Researcher: The binder covers a patch of a bacterial 8-oxo-dGTP diphosphatase where strands, loops and helices present a mix of charged and nonpolar side chains. It is a helical minibinder of 63 residues.

The target sequence is: MREVVGAAVVRGGAVLACRRTAPPEAAGRWEFPGGKVESGETPEAALTREVVEELGCTVVVEHWLDGAAAIGGSHRLRVAVVRLDEGEPRPVEHDAVRWLGADQLDEVDWLEPDRPFLAELAEVLRQDRGDRRDR

The starting binder is: GIEELKELIEEADNAPEEEEDEVYARLAKKFLSLSKNGELTEEQRRELFDEIHVPIIHYEKNQ

The predicted pose of the binder on its target:
Amino acid sequence: MREVVGAAVVRGGAVLACRRTAPPEAAGRWEFPGGKVESGETPEAALTREVVEELGCTVVVEHWLDGAAAIGGSHRLRVAVVRLDEGEPRPVEHDAVRWLGADQLDEVDWLEPDRPFLAELAEVLRQDRGDRRDR
Amino acid sequence: GIEELKELIEEADNAPEEEEDEVYARLAKKFLSLSKNGELTEEQRRELFDEIHVPIIHYEKNQ
């Protein structure tokens, strides 16, 4: 199984979702930014590289969400909670980004492989909102 | 048609890394052709894309 990683960028009790433009079969569907882990690359390095490529900002990996989701017969997706390090997300190929709170995750049409992570992510988002002292 | 697409999916699942570019390109081209020609229902397009989106995205990045 080849490894694929997705970045759940969390800020202020919300996660960043990115809307695809291509191919036409996926236009308007939403995903975590990310991609394949390359040979000789750690999963964390792959996340950072993909976020720079797709959003023009850097992130730090905080922790991995539990489990993995199959993508077809040969790939496995893992999703990590990450925090913005430098820059603001600016989509390069996605046509929209949206910050979704825990109760808003079902408002967008996620790719199916992302959906298994949403329940645990919602709990992370609720705790993030409740733990902040600067709000 | 769809039978050839199923064969390409299996071939892609078993492809060694050095052959991915060629196999993924053939898979992606077949999927996109069937989709464009109206040979897939909306449900099939959605389900197949979710299954094979990694090869498709790989092909598109290499264009």

Modeller: All structures and outcomes here are computed, and none is measured. Every replacement is in the binder, and each mutant is compared with the current lead, the best design so far.

Researcher: Is Arg45 to Lys an upgrade?

Modeller: Yes, a large predicted upgrade, and it becomes the current lead. Either side chain, on the third helix, rests against target Glu25 and offers a complementary positive charge. Elsewhere, binder Phe49 gains contact with target Arg20, while binder Glu17 loses its hydrogen bond to target Ser39. The slimmer lysine may let the helix settle better, though the contacts hardly explain so large a gain.

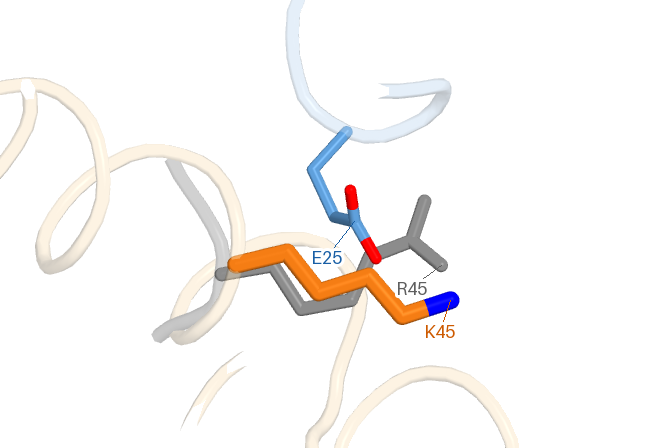
Arg45 to Lys beside target Glu25, with the old side chain gray, the new one orange and target residues blue. These views use one predicted model apiece and draw its polar contacts as dashes; only those that persist from model to model count as bonds in the text.

Researcher: Does Phe49 to Gln improve binding, or is it a liability?

Modeller: It's a severe predicted liability. The phenylalanine ring, on the third helix, nestles among target Arg20, Pro23, Ala26 and Leu111. With glutamine, the binder cannot be placed reliably, probably because a polar amide suits this largely nonpolar pocket poorly.

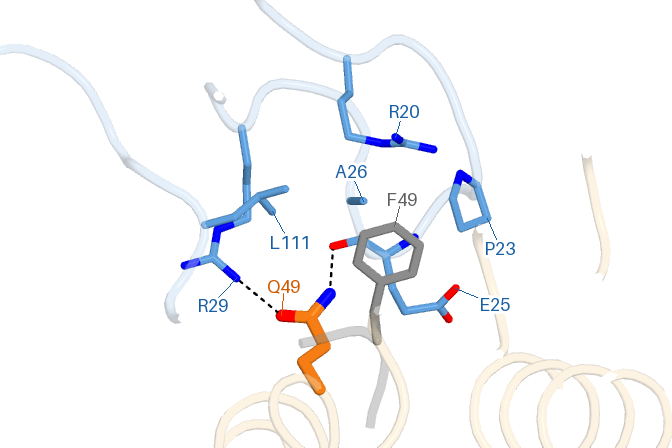
Phe49 to Gln, with target Arg20, Pro23, Ala26 and Leu111.

Researcher: How would Ser35 to Lys change the binder's engagement with the target?

Modeller: It greatly weakens predicted engagement. This second-helix serine sits against target Glu25 and hydrogen bonds to it. Lysine looks attractive beside a glutamate, yet the mutant has no dependable bound arrangement, suggesting that the spot needs a small side chain.

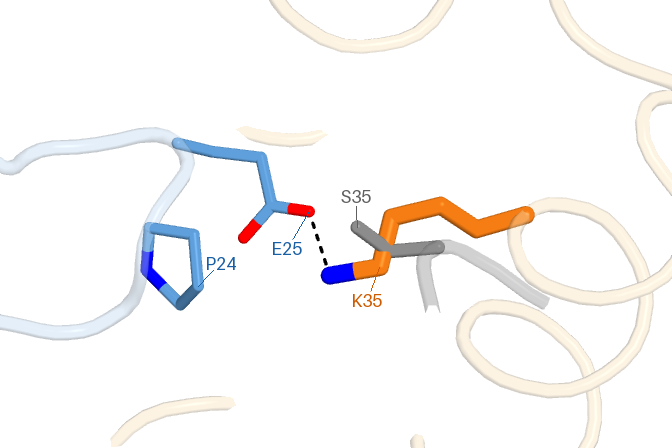
Ser35 to Lys, with target Pro24 and Glu25.

Researcher: Verdict on Ile57 to Val?

Modeller: Neutral in the predictions, so isoleucine stays. It leans on target Arg20 from the third helix, whereas the shorter valine only grazes that residue, and binder Glu17 regains its bond to target Ser39. This nonpolar contact with the arginine seems to contribute little.

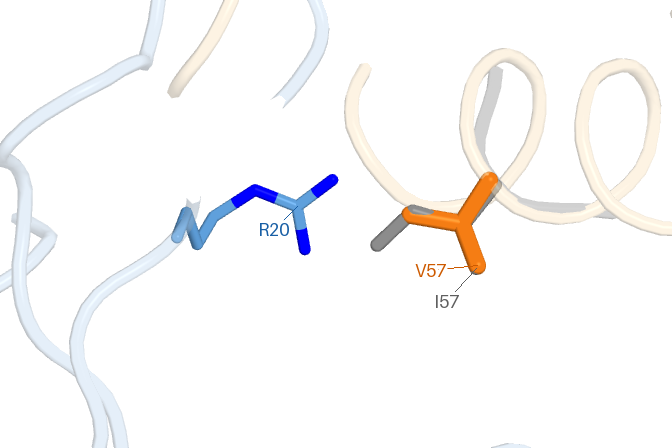
Ile57 to Val, with target Arg20.

Researcher: Is Pro16 to Gln together with Lys45 to Arg an upgrade?

Modeller: No, a large predicted downgrade. Binder position 16, in a loop, only skims target Arg2 either way. The restored arginine scarcely reaches target Glu25, and binder Phe49 loses target Arg20, although binder Glu17 bonds to target Ser39 again. Since lysine alone helps so much, its removal is the likely cause, but the glutamine may contribute.

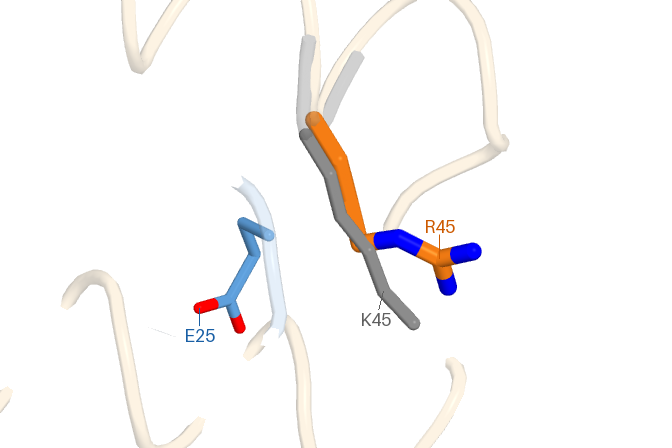
Lys45 to Arg, with target Glu25.

Researcher: Does Lys61 to His improve binding, or is it a liability?

Modeller: It's a liability, as modelled. Near the end of the third helix, lysine forms a salt bridge with target Glu50. Histidine, shorter and mostly uncharged, keeps no lasting contact, which probably accounts for the loss.

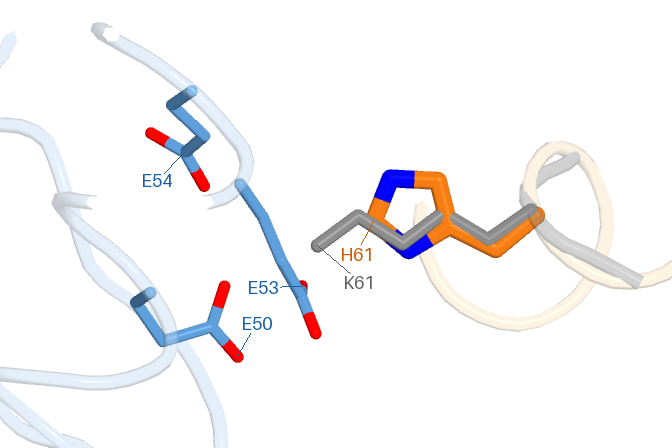
Lys61 to His, with target Glu50, Glu53 and Glu54.

Researcher: How would His53 to Ile change engagement?

Modeller: It sharply weakens computed engagement. In the current lead, this third-helix histidine lies against target Ile71, Leu111 and Pro113, while isoleucine merely brushes target Ala26. Binder Lys45, Arg46 and Phe49 also lose their packing against target Glu25, Arg29 and Arg20, respectively. Exchanging a flat ring for a branched side chain appears to unseat the helix.

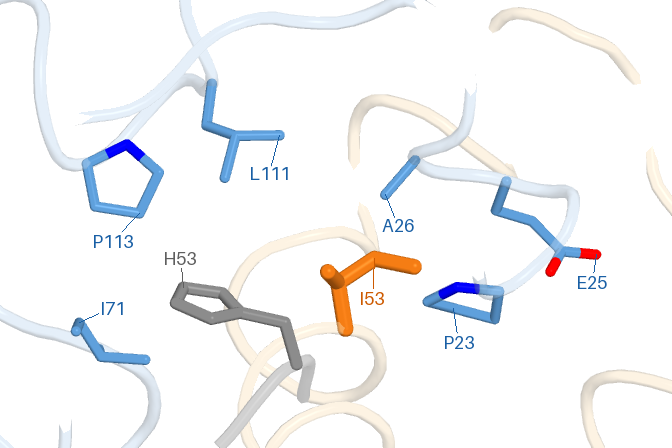
His53 to Ile, with target Ala26, Ile71, Leu111 and Pro113.

Researcher: Verdict on Glu20 to Asp?

Modeller: Detrimental, by prediction. From the second helix, glutamate rests on target Arg2 and forms salt bridges with target Arg2 and Lys36. Aspartate has the same charge but keeps only the bridge to Arg2, presumably because it is a carbon shorter.

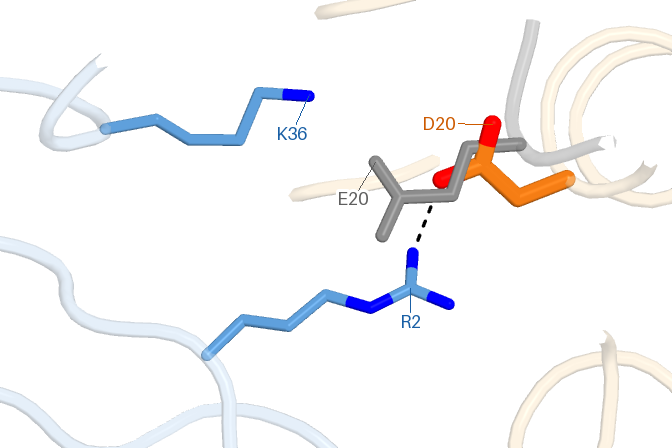
Glu20 to Asp, with target Arg2 and Lys36.

Researcher: Is Phe49 to Leu an upgrade?

Modeller: No, a steep predicted downgrade. Leucine touches target Glu25 and Ala26, giving up Arg20, Pro23 and Leu111. Binder Arg46 and Asp50 also stop packing against target Arg29 and Pro113, respectively. Being nonpolar seems insufficient here without the breadth of the ring.

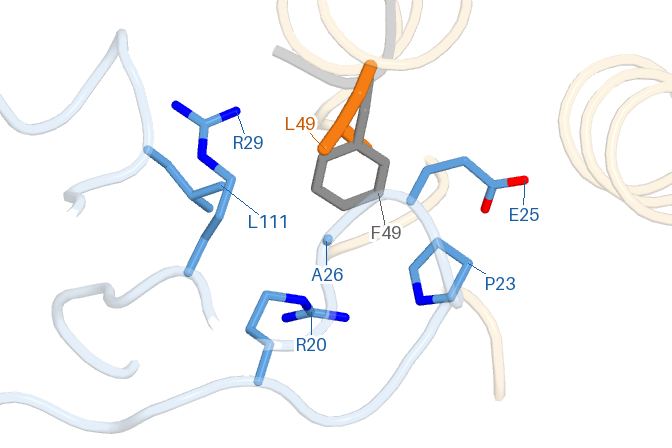
Phe49 to Leu, with target Arg20, Pro23, Glu25, Ala26 and Leu111.

Researcher: Does Glu60 to Asp improve binding, or is it a liability?

Modeller: It's expected to be a liability. Glutamate, late in the third helix, lies against target Pro23. Aspartate loses that contact and puts its negative charge near target Glu93, so lost packing and repulsion may both matter.

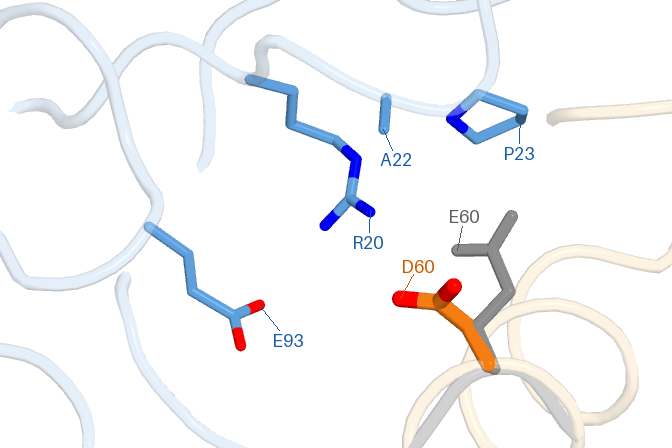
Glu60 to Asp, with target Pro23 and Glu93.

Researcher: How would the binder's Lys36 to Glu, together with Glu43 to Lys, change engagement?

Modeller: They leave predicted engagement essentially unchanged, and neither is kept. These positions, on the second and third helices, make no persistent target contact before or after the charge reversals. Binder Asp13 loses a hydrogen bond to the backbone of target Gly73, while binder Glu17 gains one to target Ser39.

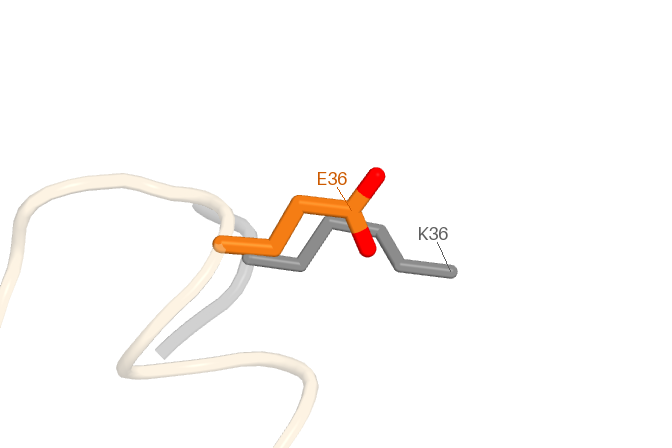
Lys36 to Glu in the binder, with no target residue near enough to draw.

Researcher: Verdict on Tyr24 to Ala?

Modeller: Highly detrimental in the predictions. In the current lead, this second-helix tyrosine presses against target His75 and hydrogen bonds to it. Alanine has neither ring nor hydroxyl and loses touch with the target, which likely explains the drop.

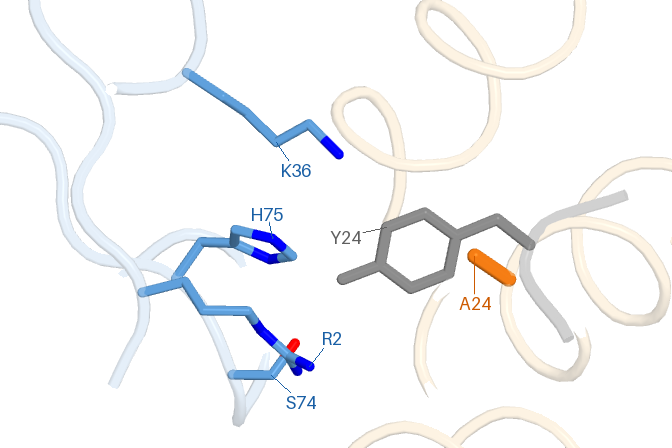
Tyr24 to Ala, with target Arg2, Lys36, Ser74 and His75.

Researcher: Is His53 to Pro an upgrade?

Modeller: No, a major computed downgrade, with no trustworthy placement of the binder. Proline removes the aromatic ring that meets target Ile71, Leu111 and Pro113. It also lacks the backbone hydrogen that a helix uses for bonding, so it may distort the third helix.

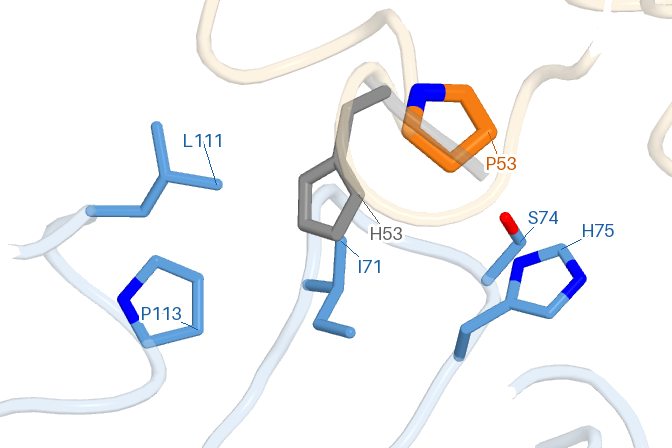
His53 to Pro, with target Ile71, Leu111 and Pro113.

Researcher: Does Asp13 to Tyr improve binding, or is it a liability?

Modeller: It's a predicted liability. This first-helix aspartate fits against target Gly73 and Ser74, hydrogen bonding to both. Tyrosine keeps the bond to the Gly73 backbone but lies over target Gly72 and Gly73, abandoning Ser74. A compact polar group seems to suit this turn better.

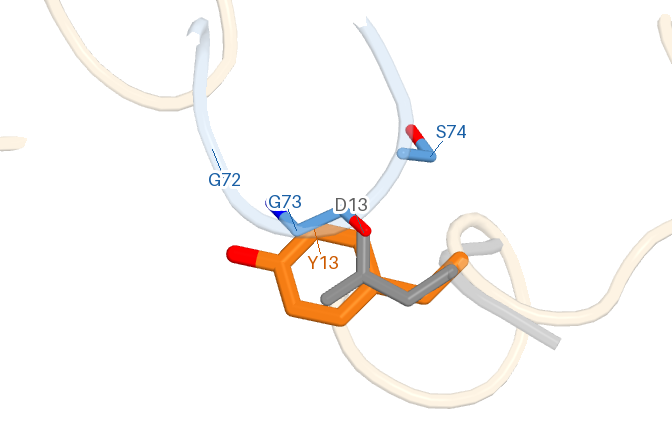
Asp13 to Tyr, with target Gly72, Gly73 and Ser74.

Researcher: How would His53 to Tyr together with Glu60 to Leu change engagement?

Modeller: They strengthen predicted engagement, and both join Lys45 in the current lead. Tyrosine keeps the contacts with target Ile71, Leu111 and Pro113, and leucine keeps target Pro23, though binder Asp13 loses its bond to the target Gly73 backbone. A larger ring and an uncharged side chain plausibly suit these nonpolar surfaces, but neither replacement can be credited separately.

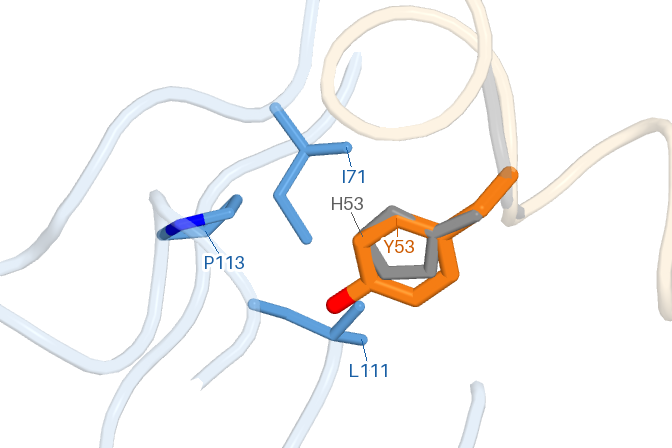
His53 to Tyr, with target Ile71, Leu111 and Pro113.

Researcher: Verdict on Ile57 to Asp?

Modeller: Beneficial, as modelled, and this mutant becomes the current lead. Simple packing against target Arg20 gives way to a salt bridge. Binder Leu32 and Ile56 also come to rest on target Pro23, and binder Glu17 bonds to target Ser39. Given that valine changes little, pairing with the arginine's charge seems more useful than nonpolar bulk.

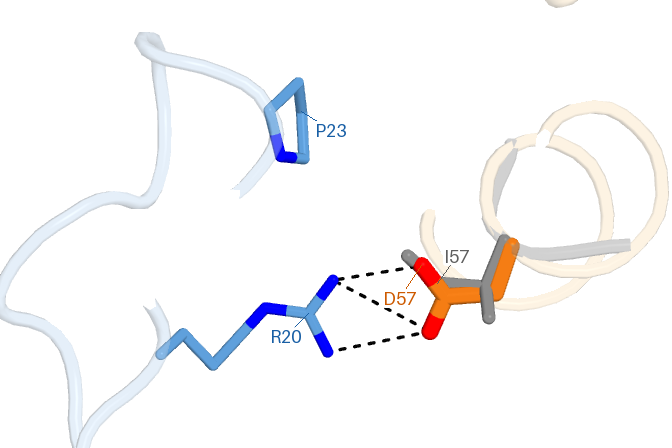
Ile57 to Asp, with target Arg20 and Pro23.

Researcher: Is Glu20 to Asp an upgrade on this lead?

Modeller: No, more of a predicted sidegrade, so glutamate stays. Aspartate again keeps only the salt bridge to target Arg2. This time, binder Glu17 leaves target Ser39 to lie against Arg2, binder Tyr24 hydrogen bonds to that same arginine, and binder Pro55 meets target His75. These gains may offset a loss that is costly in the earlier lead.

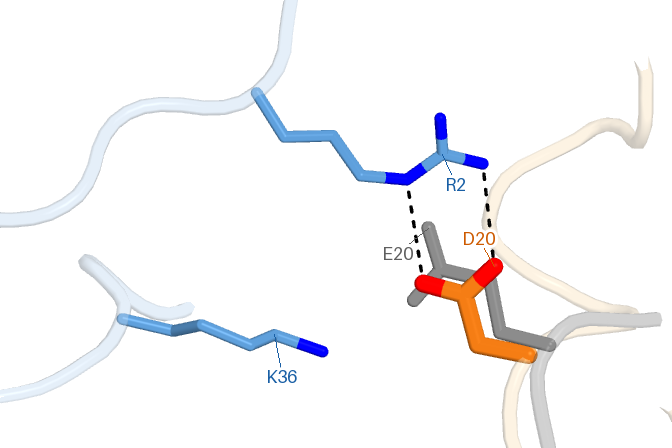
Glu20 to Asp, with target Arg2 and Lys36.

Researcher: Does Phe49 to Glu improve binding, or is it a liability?

Modeller: It's a serious predicted liability, leaving the binder's position uncertain. Although target Arg20 is nearby, a carboxylate probably cannot stand in for the ring against target Pro23, Ala26 and Leu111, where shedding its water would be costly.

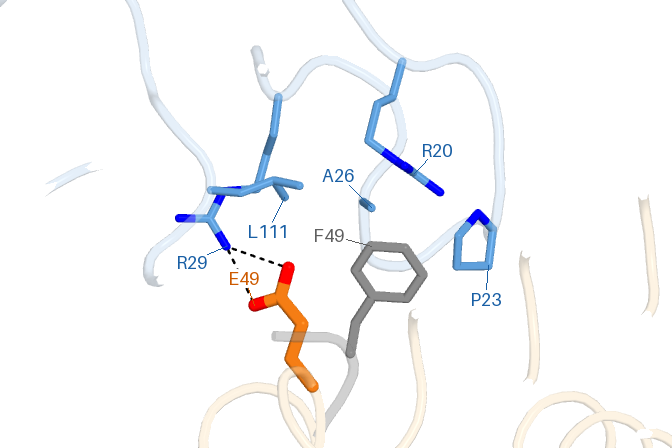
Phe49 to Glu, with target Arg20, Pro23, Ala26 and Leu111.

Researcher: Which design comes out best overall?

Modeller: The one carrying Arg45 to Lys, His53 to Tyr, Ile57 to Asp and Glu60 to Leu. It is predicted to bind far better than the start, and its interface is modelled with confidence.

Its sequence is: GIEELKELIEEADNAPEEEEDEVYARLAKKFLSLSKNGELTEEQKRELFDEIYVPIDHYLKNQ

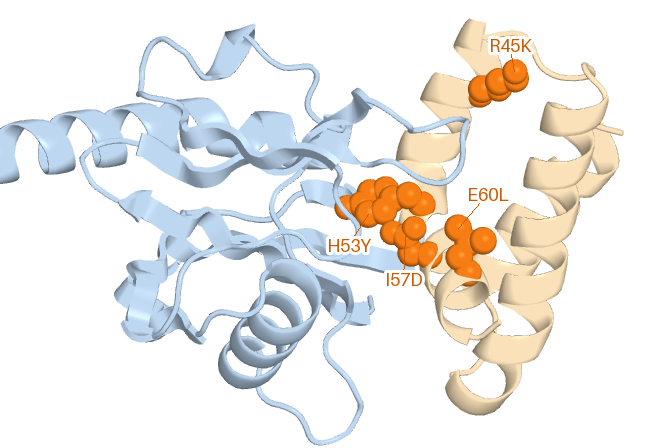
The whole final complex, with the target pale blue, the binder pale orange and side chains that differ from the start as orange spheres.

Researcher: What does this target want from a binder?

Modeller: The predictions favor aromatic rings at the center of the third helix: Phe49 against target Arg20, Pro23, Ala26 and Leu111, and tyrosine or histidine at 53 against target Ile71, Leu111 and Pro113. Around them, they favor complementary charges, with binder Lys45 by target Glu25, binder Asp57 by target Arg20 and binder Lys61 by target Glu50. Binder Leu60, on target Pro23, is favored in combination with Tyr53.

On the other helices, they favor keeping the hydrogen bonds from binder Asp13, Tyr24 and Ser35 to target Ser74, His75 and Glu25, respectively, although the Tyr24 bond is seen in an earlier lead and is not among the final contacts. Binder Arg46 and Asp50 also form salt bridges, but no mutant tests them.

The predictions argue against glutamine, glutamate or leucine at binder position 49, isoleucine or proline at 53, alanine at 24, histidine at 61, and bulky replacements at 13 or 35. Even shortening glutamate to aspartate is disfavored at 60 and at best neutral at 20, so reach appears to matter alongside charge.